# Side-chain replacements in a minibinder against DNA helicase II

A leucine in a loop of bacterial DNA helicase II lay within reach of both helices of a 63-residue minibinder. The rest of the site consisted of neighboring loops and of strands bearing lysine and arginine. Every structure and every effect on binding described here came from computation, and none was measured.

Target sequence: MSMKRTKQRGAGGSRDKDDGTDFWAKPTEPERSWDEQMDGKPDDAFVQYVLSQRYTKGQLVLHAKFGKGVVTDAEASRVEILFQDGKKKLGHGQA

Starting binder sequence: PLEFVRRFLRQLGDDLEWVRLNKEGLLQEAEMMARRPEDRERYYREAERIVDEYIAELERRNQ

Computed backbone of the complex, before any changes:
């Protein structure tokens, strides 16, 4: 039995059941991805990550191993940074 | 001049994963201490040796 799915046109009604239909307005806003957060950022907006420097949430950093990142949370001695390959906790503000 | 590397290692403690995660940040700190560009690689390599020896000692403790 081969049944074809013919729901593309509801009775003169225009229903957007297309796969690429992202019509659902006002979804809960997801966290921005690394790609979205790095888009359009000039290279001079990134500061070199080092262990002794203090960072704050939202700060752009350049890690010599992990590449570009953005601080997503900051504690007194630890910082969480989102890199391309995921979030990592690192030290900061060491003296 | 690189004694701060040993101080930072003591502050990081004896968690191997934590020390490994923070190794590069320490090496970058040591490289930044070199004012002349020709000294940067040497500072980096010396710090790397110190950190790797520390890690090897921790690995021996955990057997």
């Amino acid at each position: 039995m081969s049944m074809k799915r013919t729901k593309q046109r509801g009775a003169g009604g225009s229903r957007d059941k297309d796969d690429g239909t992202d019509f659902w307005a006002k979804p809960t806003e997801p966290e921005r991805s690394w790609d979205e957060q790095m888009d359009g950022k000039p290279d001079d907006a990134f500061v070199q990550y080092v262990l002794s420097q203090r960072y704050t949430k939202g700060q752009l950093v350049l890690h010599a191993k992990f590449g570009k990142g953005v601080v997503t949370d900051a504690e007194a001695s630890r910082v969480e940074i989102l890199f391309q390959d995921g979030k990592k906790k690192l030290g900061h503000g060491q003296a | 001049p690189l004694e701060f590397v040993r101080r930072f290692l003591r502050q990081l403690g004896d968690d191997l994963e934590w020390v490994r995660l923070n190794k590069e940040g320490l090496l970058q700190e040591a490289e930044m201490m070199a004012r002349r560009p020709e000294d940067r690689e040497r500072y980096y390599r010396e710090a790397e040796r110190i950190v790797d020896e520390y890690i090897a000692e921790l690995e021996r403790r955990n057997q």

Each variant carried one replacement in the binder and was compared with the baseline, meaning the best design up to that point.

1. Q11M replaced a glutamine in helix 1 that only grazed target Q94 and A95. Predicted binding was about the same, and the starting design remained the baseline. The methionine and binder F4 both settled against target Q94, while binder W18 traded its packing against target K89, L90 and G91 for a hydrogen bond to the K89 backbone. These gains and losses may have canceled out.

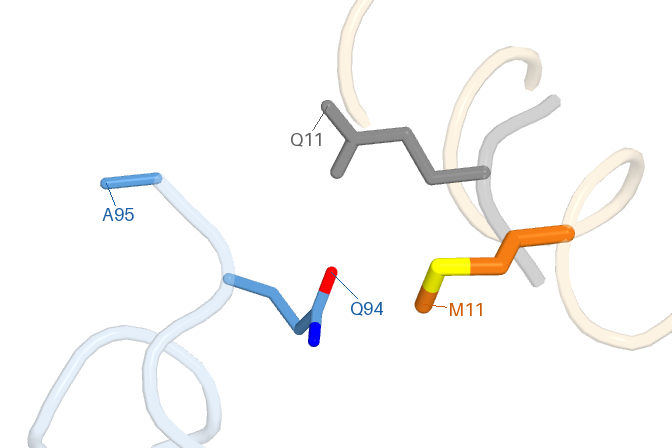
Q11M is shown with target Q94 and A95, with the old side chain in gray, the new one in orange and target residues in blue. Dashes in these pictures mark polar contacts in a single prediction; some don't hold up in repeat predictions, and the text doesn't count them.

2. R7N shortened a helix 1 arginine that formed a hydrogen bond to the backbone of target A95. The variant was predicted to bind worse and was set aside. It could not be placed reliably on the target, but asparagine was plausibly too short to reach the same backbone.

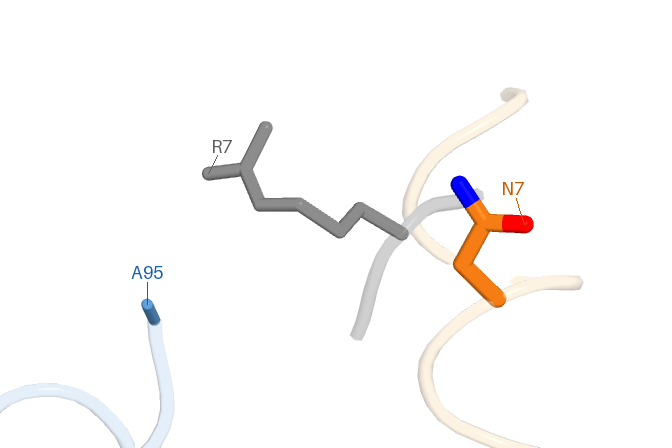
R7N is shown beside target A95.

3. M32S put serine in place of a helix 2 methionine that lay against target Q48 and V50. The calculation disfavored it, so methionine stayed. No dependable model of the complex emerged. A small polar side chain would probably leave uncovered the valine surface that methionine had shielded.

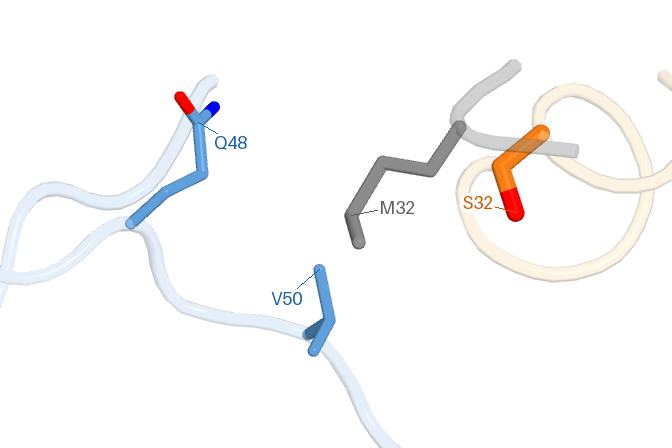
M32S is shown with target Q48 and V50.

4. F8S removed an aromatic ring in helix 1 that rested on target L51, the loop leucine, and on Q94 and A95. Predicted binding changed little, and the baseline was retained. Serine made no lasting contact with the target, which suggested that the ring had contributed less than its position implied.

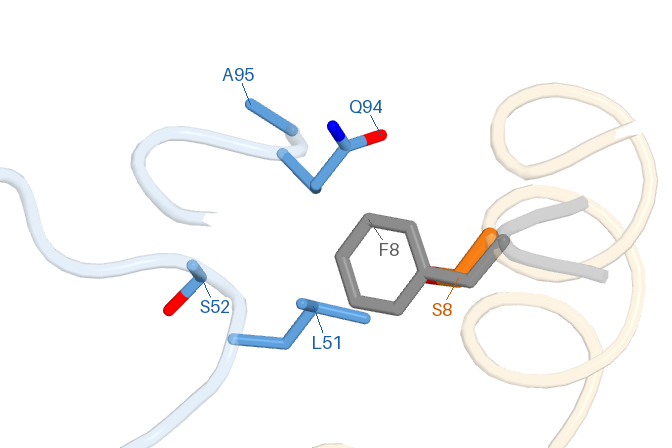
F8S is shown among target L51, S52, Q94 and A95.

5. L21N exchanged a helix 2 leucine, in marginal contact with target F66, K89 and L90, for asparagine. Predicted binding was stronger, and this variant became the baseline. N21 lay against target K88. Elsewhere, binder W18 lost contact with target G91, binder N22 with target L51, and binder Q28 lost its hydrogen bond to target Q48. A polar amide may have suited this lysine-rich edge better than a poorly buried leucine.

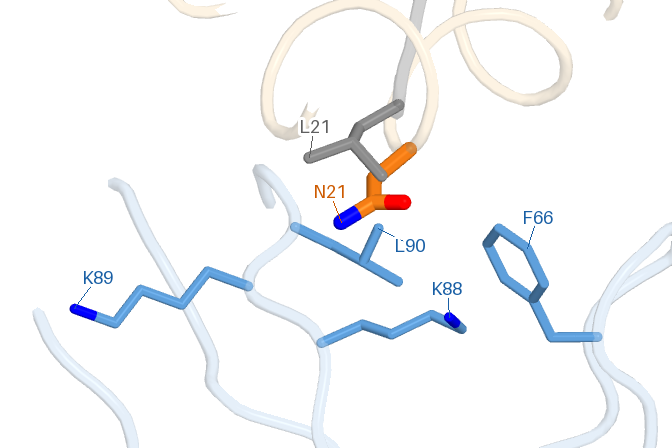
L21N is shown with target F66, K88, K89 and L90.

6. L26V trimmed a helix 2 leucine that nestled against target L51. The replacement was predicted to destabilize the complex and was not kept. Valine only brushed L51, so its shorter reach probably cost some hydrophobic packing that mattered in this baseline, although binder W18 regained contact with target G91.

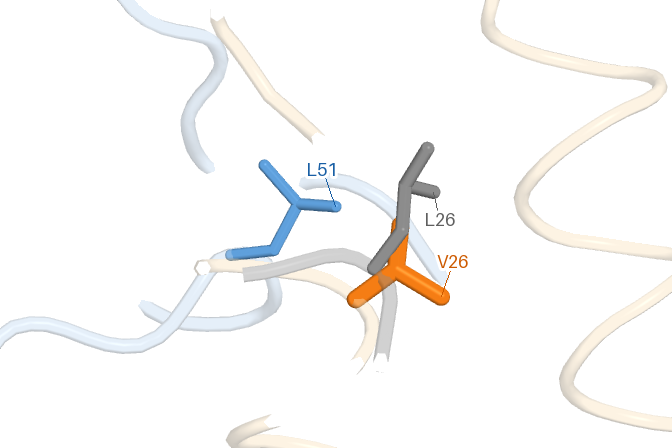
L26V is shown next to target L51.

7. W18F reduced the size of a helix 2 aromatic residue lying across target R78, K89 and L90. The calculation strongly favored the variant, which became the baseline and also carried L21N. Phenylalanine touched the same residues, so the contacts alone did not explain the gain. Tryptophan may have been too bulky to sit comfortably against these strands.

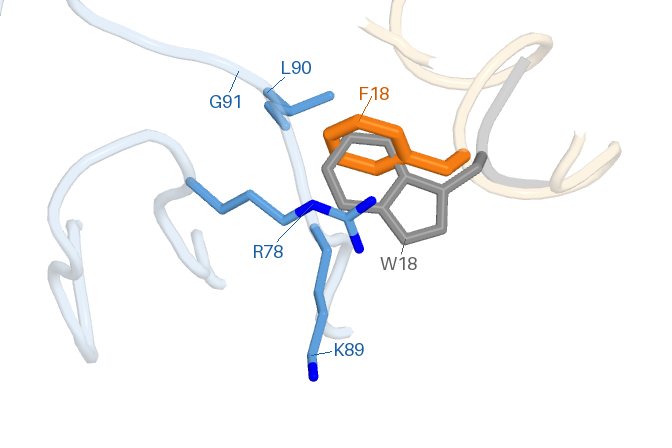
W18F is shown against target R78, K89, L90 and G91.

8. Q28A removed the amide of a helix 2 glutamine that by now only skimmed target A64. Predicted binding was much weaker, and glutamine was retained. Alanine had no persistent partner on the target, but losing so light a contact hardly accounted for so large an effect. A long polar side chain may have mattered in ways the modelled contacts did not reveal.

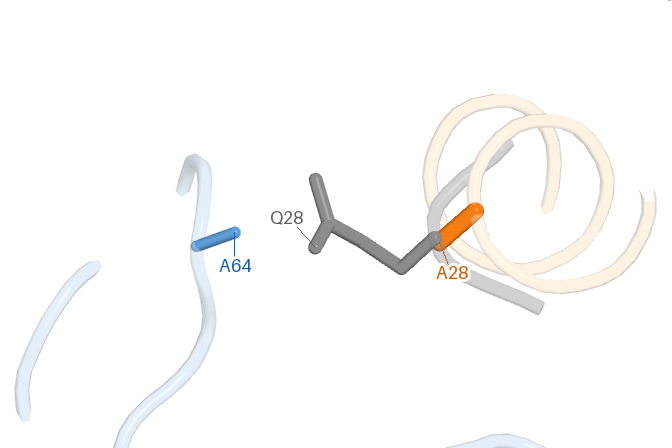
Q28A is shown near target A64.

9. L26P introduced proline where the binder's leucine met target L51. This variant was predicted to bind far worse and was dropped. Its position on the target was uncertain. Proline lacks the backbone amide hydrogen needed within a helix, so it probably distorted helix 2 as well as removing the leucine contact.

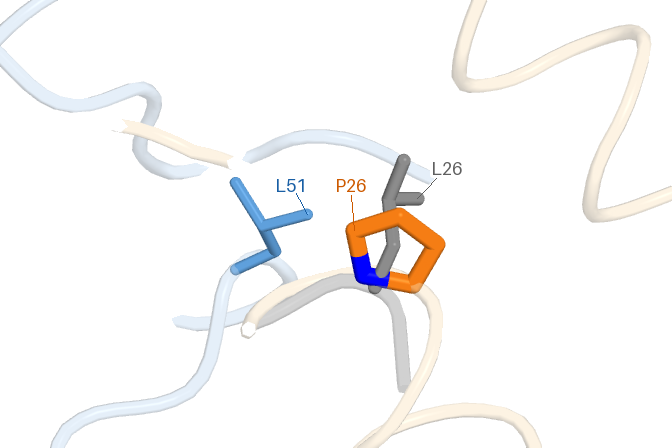
L26P is shown with target L51, with the variant superimposed on the baseline's pose.

10. F18D placed aspartate where phenylalanine had covered target R78, K89 and L90. The replacement was predicted to stabilize the complex and joined L21N in the baseline. D18 held no stable target contact, but binder F4 now packed against target L51, Q94 and A95, while binder E29 lost its hydrogen bond to the L51 backbone. Each reduction in size at position 18 had helped, so less bulk may have let the binder seat differently. A negative charge near target R78 and K89 may also have contributed, although no salt bridge appeared.

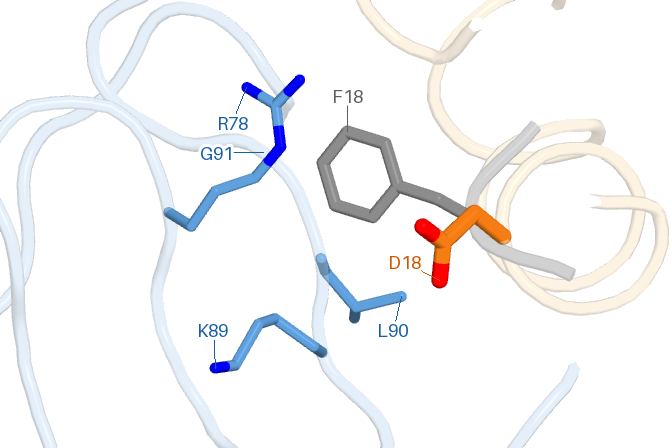
F18D is shown with target R78, K89, L90 and G91.

11. E24L substituted leucine for a helix 2 glutamate that leaned on target H63 and K65. The calculation heavily disfavored it, leaving the baseline unchanged. No reliable binding arrangement was obtained. The carboxylate had probably complemented the nearby lysine and polar histidine, a role that a hydrocarbon side chain could not fill.

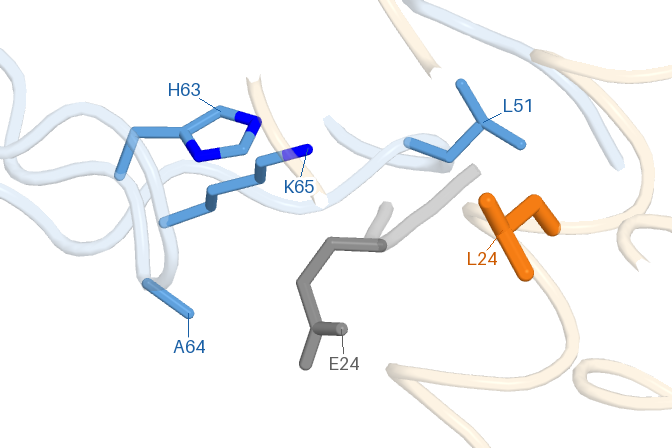
E24L is overlaid on the baseline's pose beside target L51, H63, A64 and K65.

12. Q28S put a short polar residue in place of the glutamine, which in this baseline lightly touched target Q48 and A64. Predicted binding was weaker, so glutamine stayed. Serine made no sustained contact, and binder F4 lost its packing with target L51 and Q94, although binder E29 recovered its bond to the L51 backbone. Together with Q28A, this suggested that side-chain length mattered here.

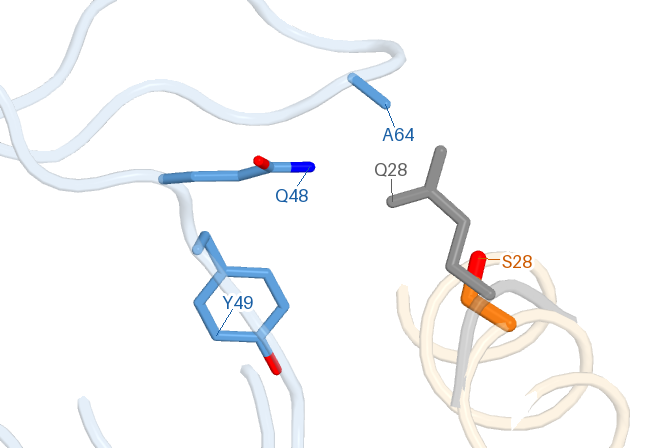
Q28S is shown with target Q48, Y49 and A64.

13. F4L replaced the helix 1 ring that now sat against target L51, Q94 and A95. The variant was predicted to bind worse and was not carried forward. Leucine kept only the contact with A95, presumably because it could not span the patch as the broad, flat ring had.

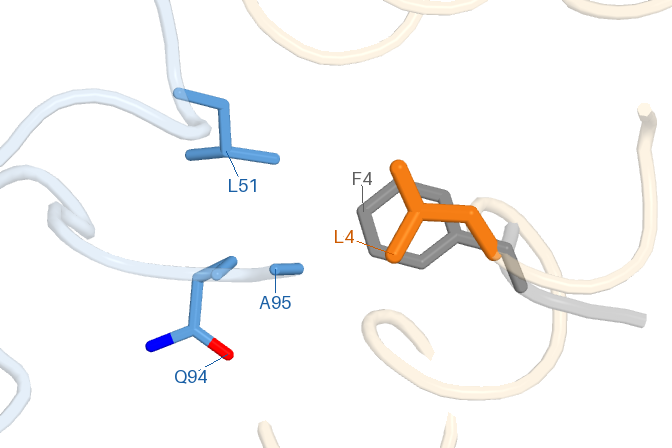
F4L is shown beside target L51, Q94 and A95.

14. G25W added a large side chain at a helix 2 glycine that made glancing contact with target Y49 and L51. It was predicted to destabilize the complex severely, and glycine was kept. The variant had no well-defined placement. Helix 2 probably passed too close to the target loop here to leave room for an indole ring.

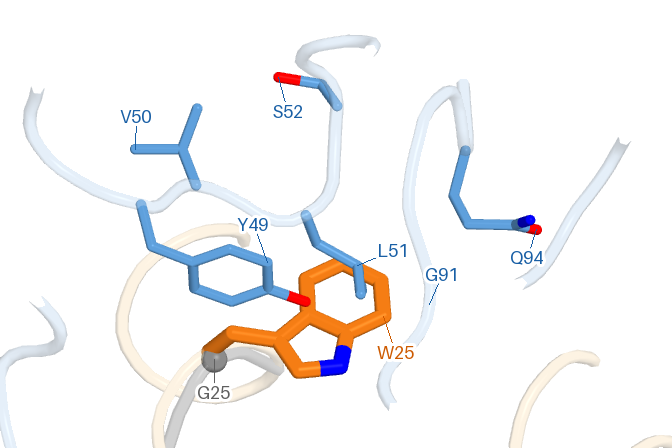
G25W is superimposed on the baseline's pose among target Y49, V50, L51, S52, G91 and Q94.

15. R7M swapped the arginine bonded to the backbone of target A95 for a long, uncharged side chain. The calculation disfavored the change, and the baseline stood. Methionine found no steady partner, and binder F4 also lost contact with target A95. Taken with R7N, this implied that the position needed both reach and a hydrogen bond donor, perhaps with a positive charge as well.

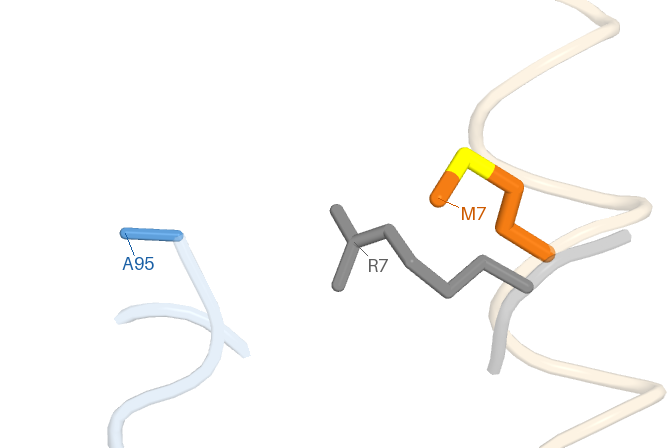
R7M is shown with target A95.

16. L26W enlarged the binder residue that packed against target L51. Predicted binding was far weaker, so leucine remained. The complex could not be modelled with confidence, but tryptophan probably overfilled a space that accommodated leucine or the smaller valine.

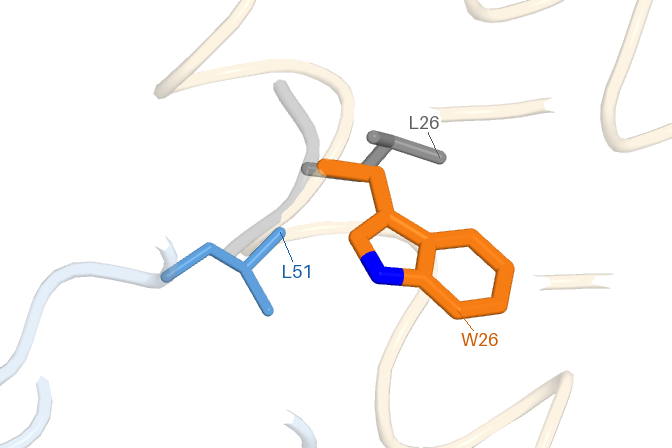
L26W is shown beside target L51.

17. L26V again shortened the leucine facing target L51, this time in a baseline containing D18. Predicted binding was essentially unchanged, and the baseline was kept. As before, valine made only faint contact with L51. Binder F4, now also resting on that residue, may have made the loss easier to absorb, illustrating how one replacement can fare differently in different backgrounds.

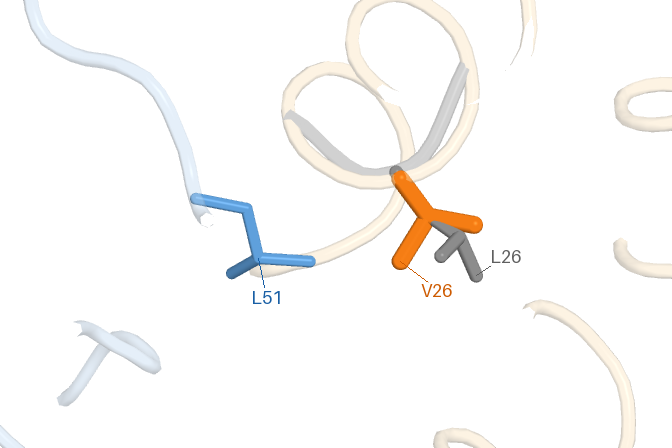
L26V is shown with target L51.

The best design overall was variant 10, which differed from the start by W18D/L21N. Its predicted binding was much stronger than that of the starting design, and its interface was modelled with confidence.

Final binder sequence: PLEFVRRFLRQLGDDLEDVRNNKEGLLQEAEMMARRPEDRERYYREAERIVDEYIAELERRNQ

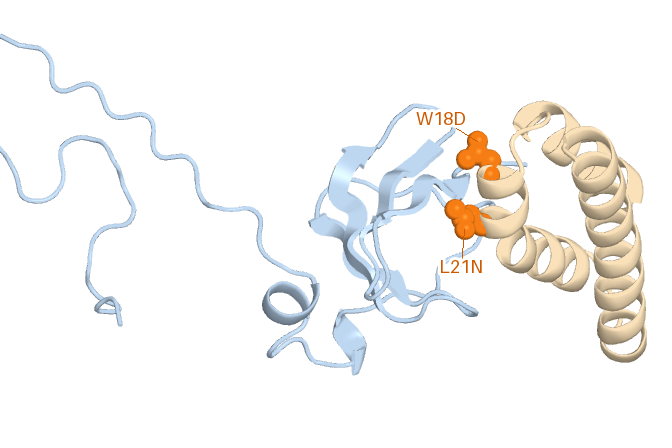
The whole final complex is shown with the target in pale blue, the binder in pale orange and the side chains from W18D/L21N as orange spheres.

The predictions favored a binder that surrounded target L51 with well-fitted hydrophobic side chains, notably an aromatic ring at binder position 4 and leucine at 26, where valine was tolerated only in the later baseline. They also preferred methionine to serine at binder position 32, against target V50. Binder F8 touched the L51 patch too, but appeared dispensable in the starting design.

Around that patch, the calculation favored polar residues on the binder: arginine at 7 reaching the backbone of target A95, glutamate at 24 beside target H63 and K65, and glutamine at 28. Near the target's basic strands, it preferred small polar side chains, aspartate at 18 and asparagine at 21, to bulky hydrophobic ones. Binder N22 formed hydrogen bonds to the backbone of target K89 and G91, and binder E29 to target S52, although neither position was varied. The replacements most clearly disfavored, and so the ones to avoid in the binder, were tryptophan at 25 or 26, proline at 26, leucine at 24 and alanine at 28.